The binder covers a surface of the chloroplast ATP synthase epsilon chain made of several strands, their connecting loops and a neighboring helix.

Target sequence: MTLNLCVLTPNRIVWDSEVKEIILSTNSGQIGVLANHAPIATAVDIGILKIRLANQWLTMALMGGFARIGNNEITILVNDAEKNSDIDPQEAQQTLEIAEANLRKAEGKRQTIEANLALRRARTRVEALNTI

Starting binder, an 87-residue miniprotein: NKKKKKLKKKLKFLEKLLRDFLKSIQEYLKELREKIEEEEEEDDDDDEEEIRIFLKVELIKNLKRMLKIIKKLKKELEEEEEEEEKQ

Folding the sequences together gives this model.
């Protein structure tokens, strides 16, 4: 009893294999997906994807997108994705500090939205390093 | 040429997948905007919804760009086949 997970960005395949379970962050909250889950299509938040492999969990930072689930297949298309093992801890922390500074400097609605997005993405990358 | 046939099949599959995603995202955005218009409750989540809309608009732009590239590649493969048949 298996699921097939495929995680895509516009320029690469980040994950393509069988998994036992995922926990996906959606706009409505977290959902768990096991084999034979009912079909859904849902928005994916900037947040953590947890992947269960034979009683081992892996963590991936997702930068927002959309997911389709059905027929024991999960396809997630996101603007960007990083496995926690691929995230440089020092670079992630520096990016977070830059994002915090840019939010403090942001003026006007558009700049504030863009700065908030960058901050959420940076926080999620750091969170992925701390969620094992 | 077997490599060209495999590439065309992969491009066709990828094109369908991306179009299905694009349709799903556009429907989601339409529903979200209708919900915002019906509800004039200005709660603390208004900025949050704008951020989510911005993310989905960005994703739509990227998907359209990818589809344009795929369509161009398919056209180039068809033109190469037509030229080879004439020789």
């Amino acid at each position: 009893m298996t699921l097939n997970l495929c995680v895509l960005t516009p320029n690469r395949i980040v994950w393509d294999s069988e998994v036992k379970e995922i926990i996906l962050s959606t706009n409505s909250g977290q959902i768990g997906v096991l084999a034979n889950h009912a079909p859904i299509a849902t928005a994916v938040d900037i947040g953590i994807l947890k992947i269960r492999l034979a009683n081992q969990w892996l963590t991936m930072a997702l930068m927002g997108g959309f997911a389709r689930i059905g027929n024991n297949e999960i396809t997630i298309l996101v603007n960007d994705a990083e496995k926690n093992s691929d995230i440089d801890p020092q670079e992630a922390q520096q990016t977070l500090e830059i994002a915090e500074a840019n939010l403090r400097k942001a003026e006007g609605k558009r700049q504030t939205i863009e700065a908030n997005l960058a901050l959420r993405r940076a926080r999620t990358r750091v969170e992925a390093l701390n969620t094992i | 040429n077997k490599k060209k046939k495999k590439l065309k099949k992969k491009l066709k599959f990828l094109e369908k997948l991306l179009r299905d995603f694009l349709k799903s995202i556009q429907e989601y955005l339409k529903e979200l905007r209708e919900k915002i218009e019906e509800e004039e409750e200005e709660d603390d989540d208004d900025d949050e919804e704008e951020i989510r809309i911005f993310l989905k608009v960005e994703l739509i732009k990227n998907l359209k760009r990818m589809l344009k590239i795929i369509k161009k590649l398919k056209k180039e493969l068809e033109e190469e086949e037509e030229e080879e048949e004439k020789q």

Every structure and verdict here is computed, and none comes from an experiment. Each mutant is compared with the template, the best design up to that point.

## Mutant 1

The starting binder finds no reliable position on the target, so its residues have no contacts to describe. What does L18Y+D20E+S24E, in its first helix, do?

The calculation favors the mutant, which becomes the template. Y18 rests on the target's P10 and hydrogen-bonds to the backbone of T9 and P10, while E20 and E24 form salt bridges with the target's R68. A ring on the loop and acids reaching the arginine may together anchor the helix.

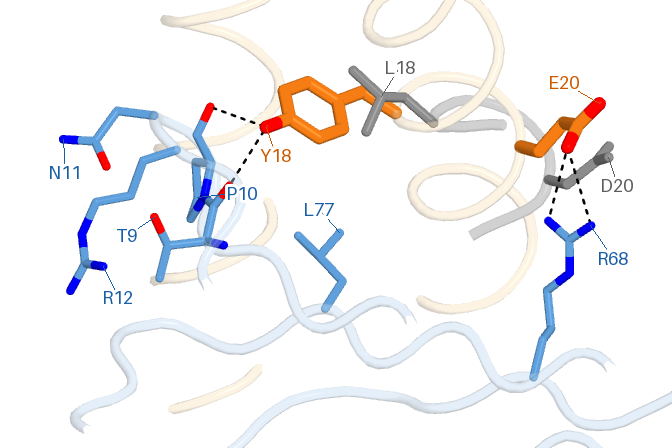
L18Y and D20E near the target's T9, P10 and R68, with old side chains gray, new ones orange and target residues blue. These views use one predicted model apiece and draw its polar contacts as dashes; the discussion ignores those that don't recur across predictions.

## Mutant 2

Binder E20 pairs with the target's R68. In the binder's second helix, E50 pairs with target K109 and touches I113, and L55 lies against target I46 and L117. How does E20Q+E50L+L55K fare?

It is predicted to be severely damaging, leaving no dependable pose. Two salt bridges become impossible and a charge enters a hydrophobic contact, and any of these could contribute.

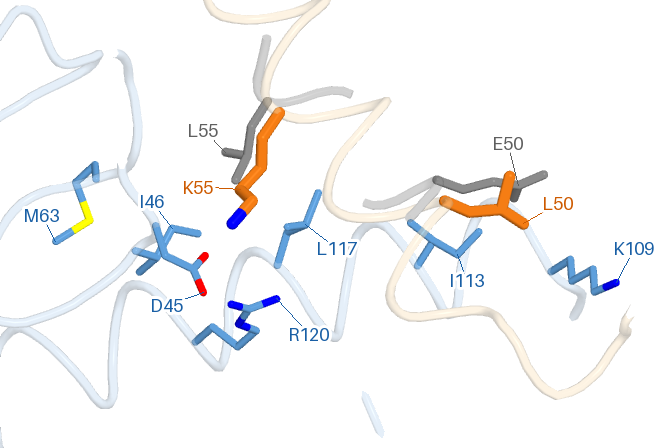
L55K and E50L near the target's I46, K109, I113 and L117.

## Mutant 3

Binder F21 spreads over the target's F66, A67, R68, T75 and L77, while binder M66 touches target P10 and N11. What follows from F21T+M66I?

The calculation strongly disfavors the pair and cannot place the binder with confidence. A small, polar threonine probably cannot cover the strands as the ring does, though M66I may share the blame.

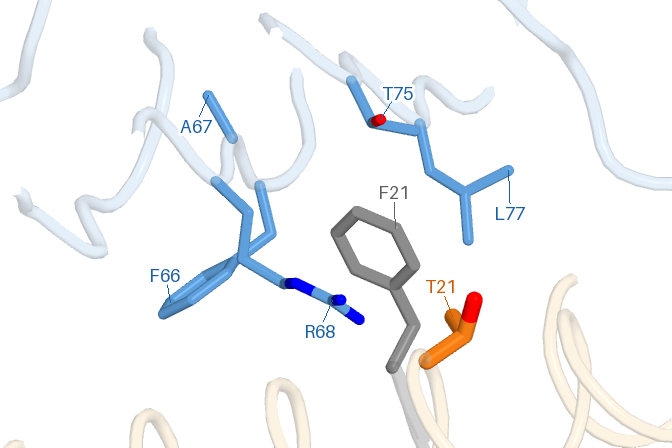
F21T, laid onto the template's pose, by the target's F66, R68 and L77.

## Mutant 4

E50S+M66I alters the binder's contacts with target K109 and I113 and with target P10 and N11, but leaves binder F21 alone. Is that better or worse than the template?

Heavy damage is predicted, again without a settled pose. Serine cannot form the salt bridge, and branched isoleucine may fit the loop less well than flexible methionine.

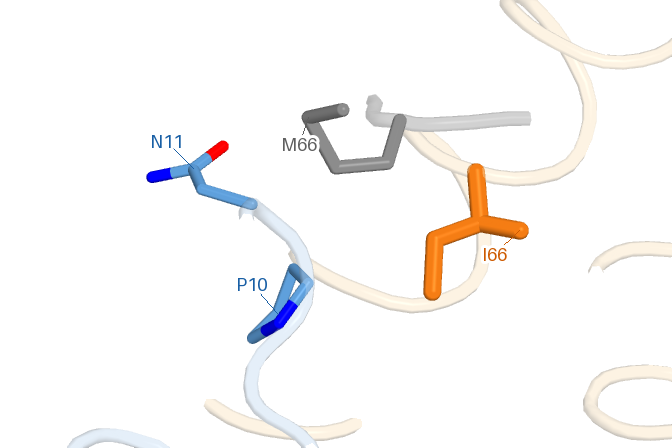
M66I beside the target's P10 and N11.

## Mutant 5

Binder L17 touches the target's L8 and T75, F54 touches target E114 and L117, and I69 has no lasting contact. What comes of L17T+F54V+I69M?

This mutant is predicted to be advantageous and takes over as template. T17 and V54 only graze the target, M69 stays clear, and E50 loses its salt bridge. However, binder F13 and L14 now reach target C6 and I13, and binder R52 hydrogen-bonds to target N27. Smaller side chains may let the helices settle differently.

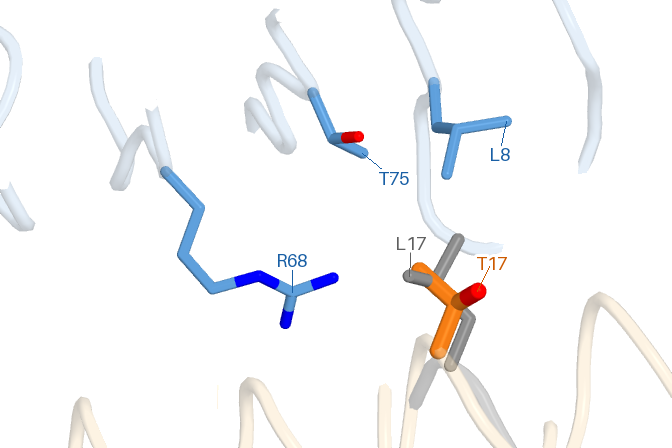
L17T near the target's L8 and T75.

## Mutant 6

Binder I51 brushes the target's helix, and M66 touches its P10 and N11. Binder L59 sits among target P10, G65, L77 and N79. Where does I51E+L59A+M66I lead?

It is sharply disfavored by the calculation, and no trustworthy pose remains. Alanine probably leaves a hollow at the center of the interface, but the other changes could also be responsible.

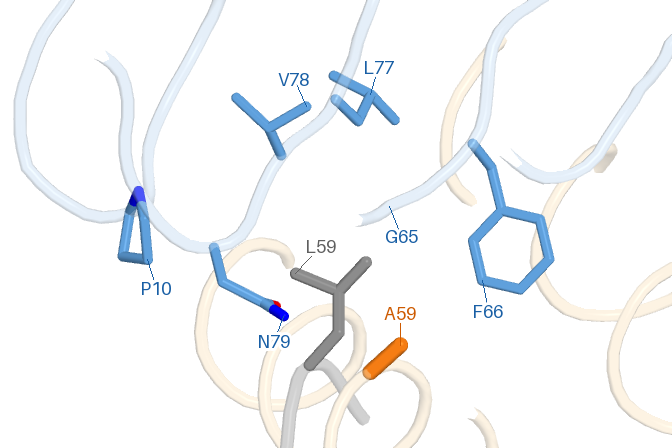
L59A among the target's P10, G65, L77 and N79.

## Mutant 7

F21I+R65K+I70V replaces the binder's ring on the target's strands and two residues with no regular contact. How does it compare?

The changes are predicted to be damaging. I21 keeps target F66 and L77 but misses A67, R68 and T75, and binder K56 stops packing against target G65. K65 and V70 still make no regular contact, so reduced coverage at position 21 is the likeliest cause.

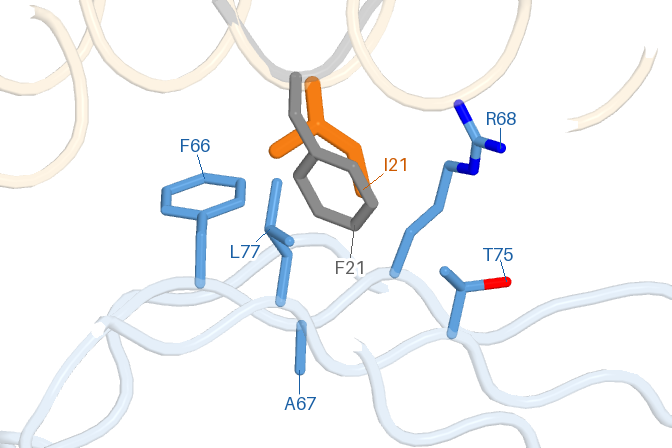
F21I against the target's F66, R68, T75 and L77.

## Mutant 8

Now consider F21I+M66I+K72R, where binder F21 covers the strands, M66 meets target P10 and N11, and K72 has no stable partner. What is the effect?

The calculation disfavors it heavily and yields no reliable pose. Disturbing the strand and loop contacts together may be more than this template can absorb.

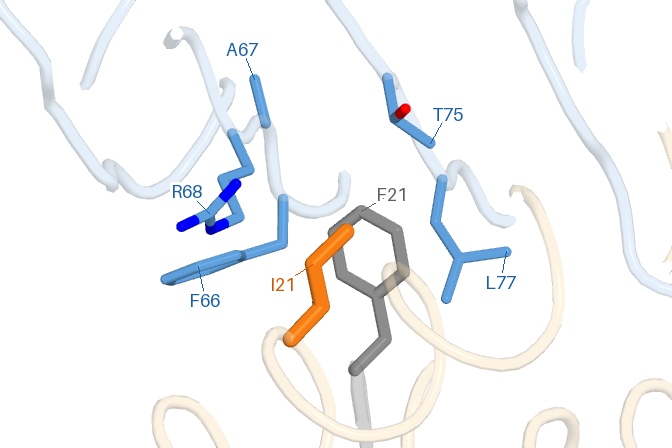
F21I near the target's F66, A67 and L77.

## Mutant 9

Binder E20 pairs with target R68, K56 hydrogen-bonds to the backbone of target G65, and L63 lies on target P10 and L77. What happens with E20Q+K56R+L63R?

The mutant is predicted to be very damaging, and the binder shifts. Q20 hardly reaches target R68, and neither new arginine holds a contact. New hydrogen bonds from binder E50 and E58 do not compensate. A charge at position 63 seems ill-suited to the hydrophobic patch there.

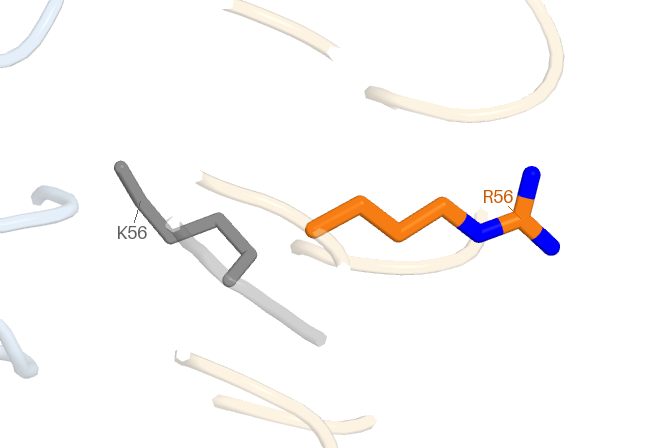
K56R, with the old binder laid onto the new pose and no target residue close enough to draw.

## Mutant 10

D47, in the binder's loop, has no persistent contact. Binder E50 touches target I113, and L55 touches target I46 and L117. What does D47Y+E50S+L55M bring?

It is favored by the calculation and becomes the template. Y47 lies along the target's K109, T112 and I113, and S50 still touches I113. M55 contacts target I46 and G64 and keeps the backbone hydrogen bond to N79. The ring's added coverage plausibly helps, though no change is tested alone. E50S, also present in mutant 4, is evidently acceptable in this setting.

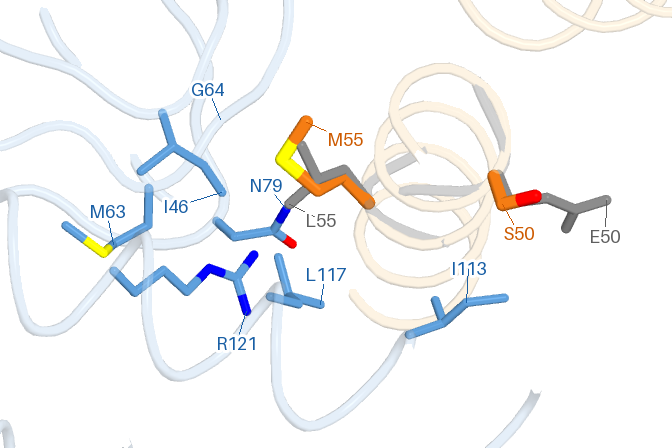
L55M and E50S near the target's I46, G64 and I113.

## Mutant 11

Binder F21 covers the strands, K56 touches target A43 and G65, and N62 touches target P10. How is F21Y+K56I+N62H judged?

The calculation disfavors it. Y21 adds hydrogen bonds to the backbone of target R68 and T75, and H62 stays on P10. But I56 loses lysine's hydrogen bond to target G65, and binder R52, M55 and L59 each give up contact. The loosened second helix may outweigh the tyrosine's new bonds.

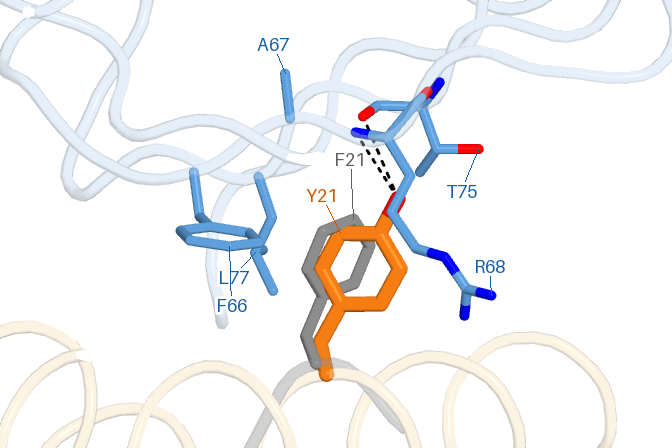
F21Y beside the target's F66, R68 and T75.

## Mutant 12

Binder Y18 hydrogen-bonds to the backbone of target T9 and P10, L63 touches target P10 and L77, and E83 has no regular contact. Does Y18V+L63I+E83T move the prediction?

It is predicted to be tolerated, with no real difference, so the template stands. V18 and I63 touch only target L77. Binder K10 gains a salt bridge with target D16, and K10 and L14 reach target C6, which may offset the losses. Y18's hydrogen bonds appear dispensable here.

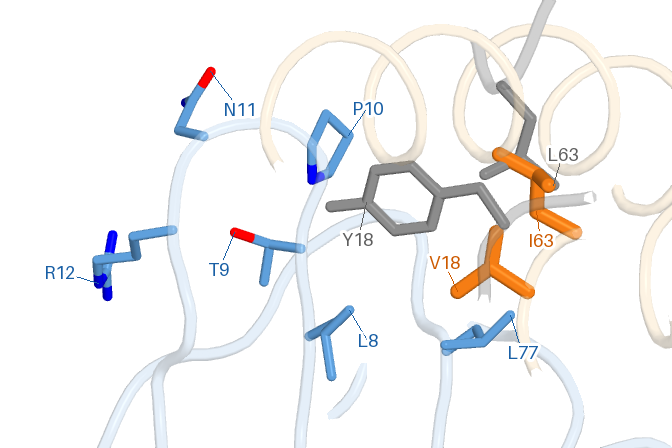
Y18V and L63I near the target's T9, P10 and L77.

## Mutant 13

Binder R52 hydrogen-bonds to target N27 and forms a salt bridge with target D45, while E85 has no lasting partner. What is the result of R52Q+E85V?

The pair is predicted to be advantageous, giving a new template. Q52 hydrogen-bonds to both N27 and D45, and V85 stays off the target. A neutral amide may suit a spot close to the target's positive R120, although the contacts alone do not explain the gain.

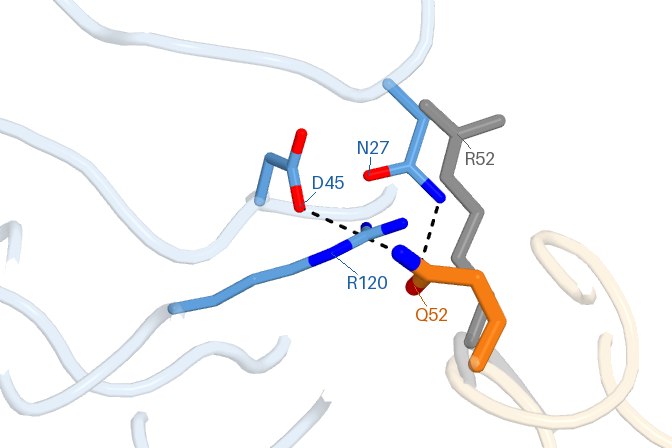
R52Q near the target's N27, D45 and R120.

## Mutant 14

Binder F21 still covers the strands, M66 still meets target P10 and N11, and R65 has no steady partner. How does F21I+R65K+M66I do on this template?

It is disfavored by the calculation, though a pose survives. I21 touches target F66, R68 and L77, K65 reaches P10, and I66 touches T9, P10 and L77. Binder Y18 loses its hold on the target's loop. Isoleucine can thus make contacts at both positions, but apparently in a poorer overall fit.

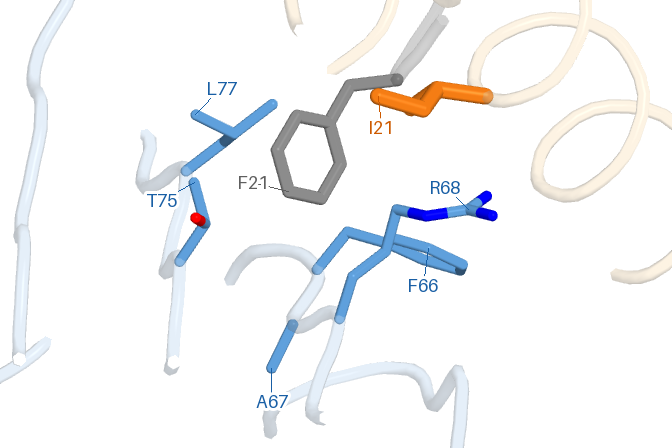
F21I by the target's F66, R68 and L77.

## Mutant 15

Binder E20 pairs with target R68, Y47 lies on target K109, T112 and I113, and N62 touches target P10. What about E20G+Y47M+N62D?

The calculation finds it about neutral, and the template is kept. G20 scarcely meets target R68, M47 retains only I113, and D62 remains on P10. Neither E20's salt bridge nor the ring at 47 looks essential, perhaps because binder E24 is also available to R68 and methionine still covers I113.

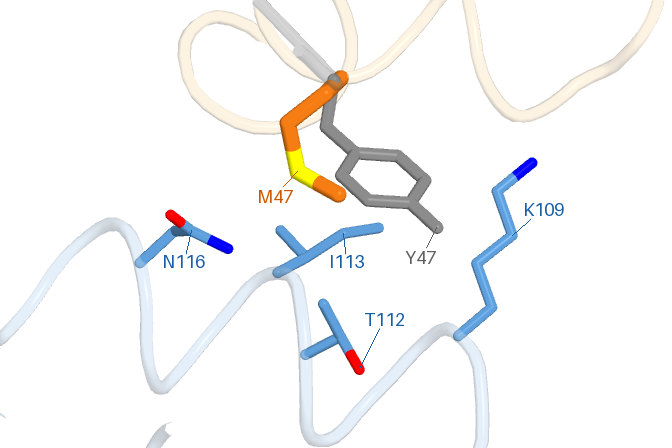
Y47M near the target's K109, T112 and I113.

## Mutant 16

Binder Y28 hydrogen-bonds to target N27 and touches A43 and F66. Binder E48 pairs with target R120, close to the like-charged D45, and L59 fills the center. How does Y28F+E48I+L59F turn out?

Serious damage is predicted. F28 keeps only target F66, and I48 has no steady contact. F59 reaches target F66 and V78 but leaves P10. Lost polar bonds and an oversized central residue are both plausible causes.

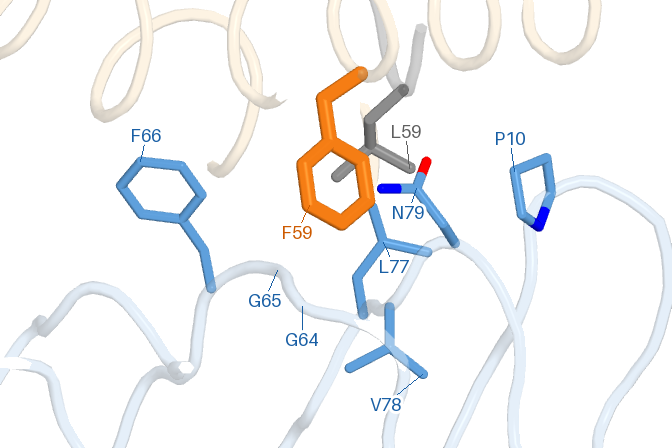
L59F among the target's P10, G65, F66, L77 and N79.

## Mutant 17

Binder L14 touches target I13, S50 touches target I113, and L63 touches target P10 and L77. What should we expect of L14P+S50T+L63F?

The calculation strongly disfavors it. P14 only skims target L8, T50 keeps I113, and F63 adds T9, while binder Y18 comes away from target P10. Proline lacks the backbone hydrogen that a helix needs and may distort this one, and the new ring may crowd the target's loop.

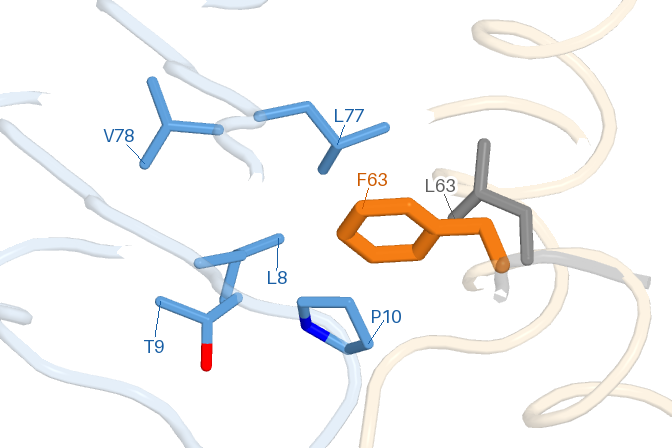
L63F near the target's T9, P10 and L77.

## Mutant 18

Binder E48 pairs with target R120, I51 lies on target N116, L117 and R120, and M55 touches target I46 and G64. Does E48F+I51L+M55F help or hurt?

It is predicted to be highly damaging. F48 touches target N27 with no salt bridge, L51 trades R120 for I113, and F55 adds L117. Binder Y47 and L59 lose contacts. As in mutant 16, removing the acid opposite R120 is suspect, though bulk at 55 may also matter.

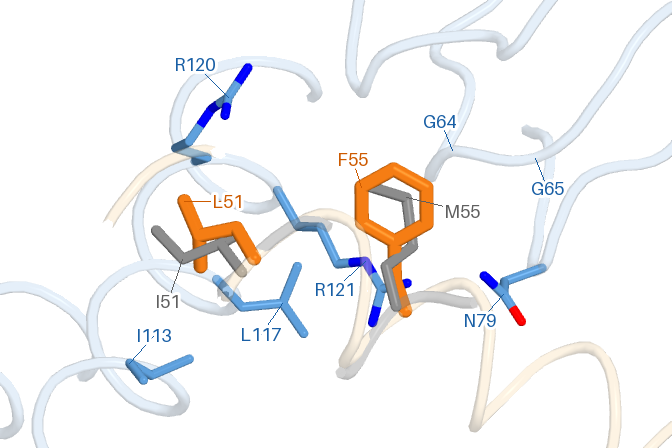
M55F and I51L near the target's G64, I113, L117 and R120.

## Mutant 19

Binder F21 and L59 both touch the target's L77, one from the F66 side and the other beside P10 and G65. What does F21I+L59A do?

This pair is greatly disfavored by the calculation. I21 misses target A67 and T75, and A59 keeps its backbone bond to N79 but packs only against F66. Binder Y18 lets go of the target's loop. Shrinking both residues probably leaves the core underfilled, despite new peripheral contacts from binder K10 and F13.

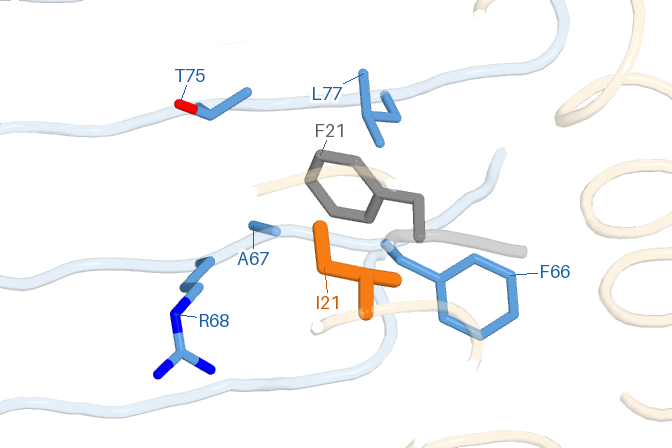
F21I over the target's F66, R68 and L77.

## What the predictions favor

The best design is mutant 13, which carries L17T+L18Y+D20E+S24E+D47Y+E50S+R52Q+F54V+L55M+I69M+E85V. The calculation favors it far above the start and models its interface with confidence.

Final binder: NKKKKKLKKKLKFLEKTYREFLKEIQEYLKELREKIEEEEEEDDDDYEESIQIVMKVELIKNLKRMLKMIKKLKKELEEEEEEEVKQ

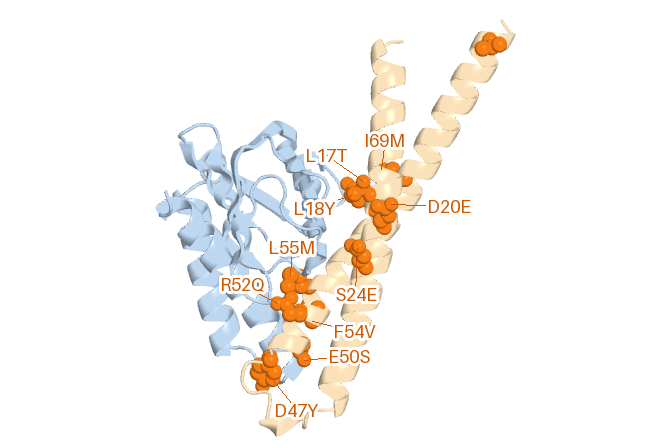
The final complex, with the target pale blue, the binder pale orange and side chains that differ from the start as orange spheres.

Because the changes came in groups, preferences at single positions are inferences. Above all, the predictions favor close hydrophobic coverage of the target's P10, F66 and L77. On the binder, that means phenylalanine at 21, leucine at 59, leucine or isoleucine at 63, and methionine at 66. Methionine or leucine at 55 suits the target's I46.

Around this core, they favor an acid facing target R68, as at binder 24, and another at 48 facing target R120. Glutamine at 52 meets target N27 and D45, lysine at 56 meets the backbone of target G65, and tyrosine at 28 meets target N27. Tyrosines at binder 18 and 47 add coverage, but these positions, like 20 and 62, accept alternatives.

The predictions argue against shrinking binder 21 or 59, placing isoleucine at 66, putting a positive charge or a bulky ring at 55 or 63, adding a ring at 59, making 48 hydrophobic, or introducing proline into the first helix.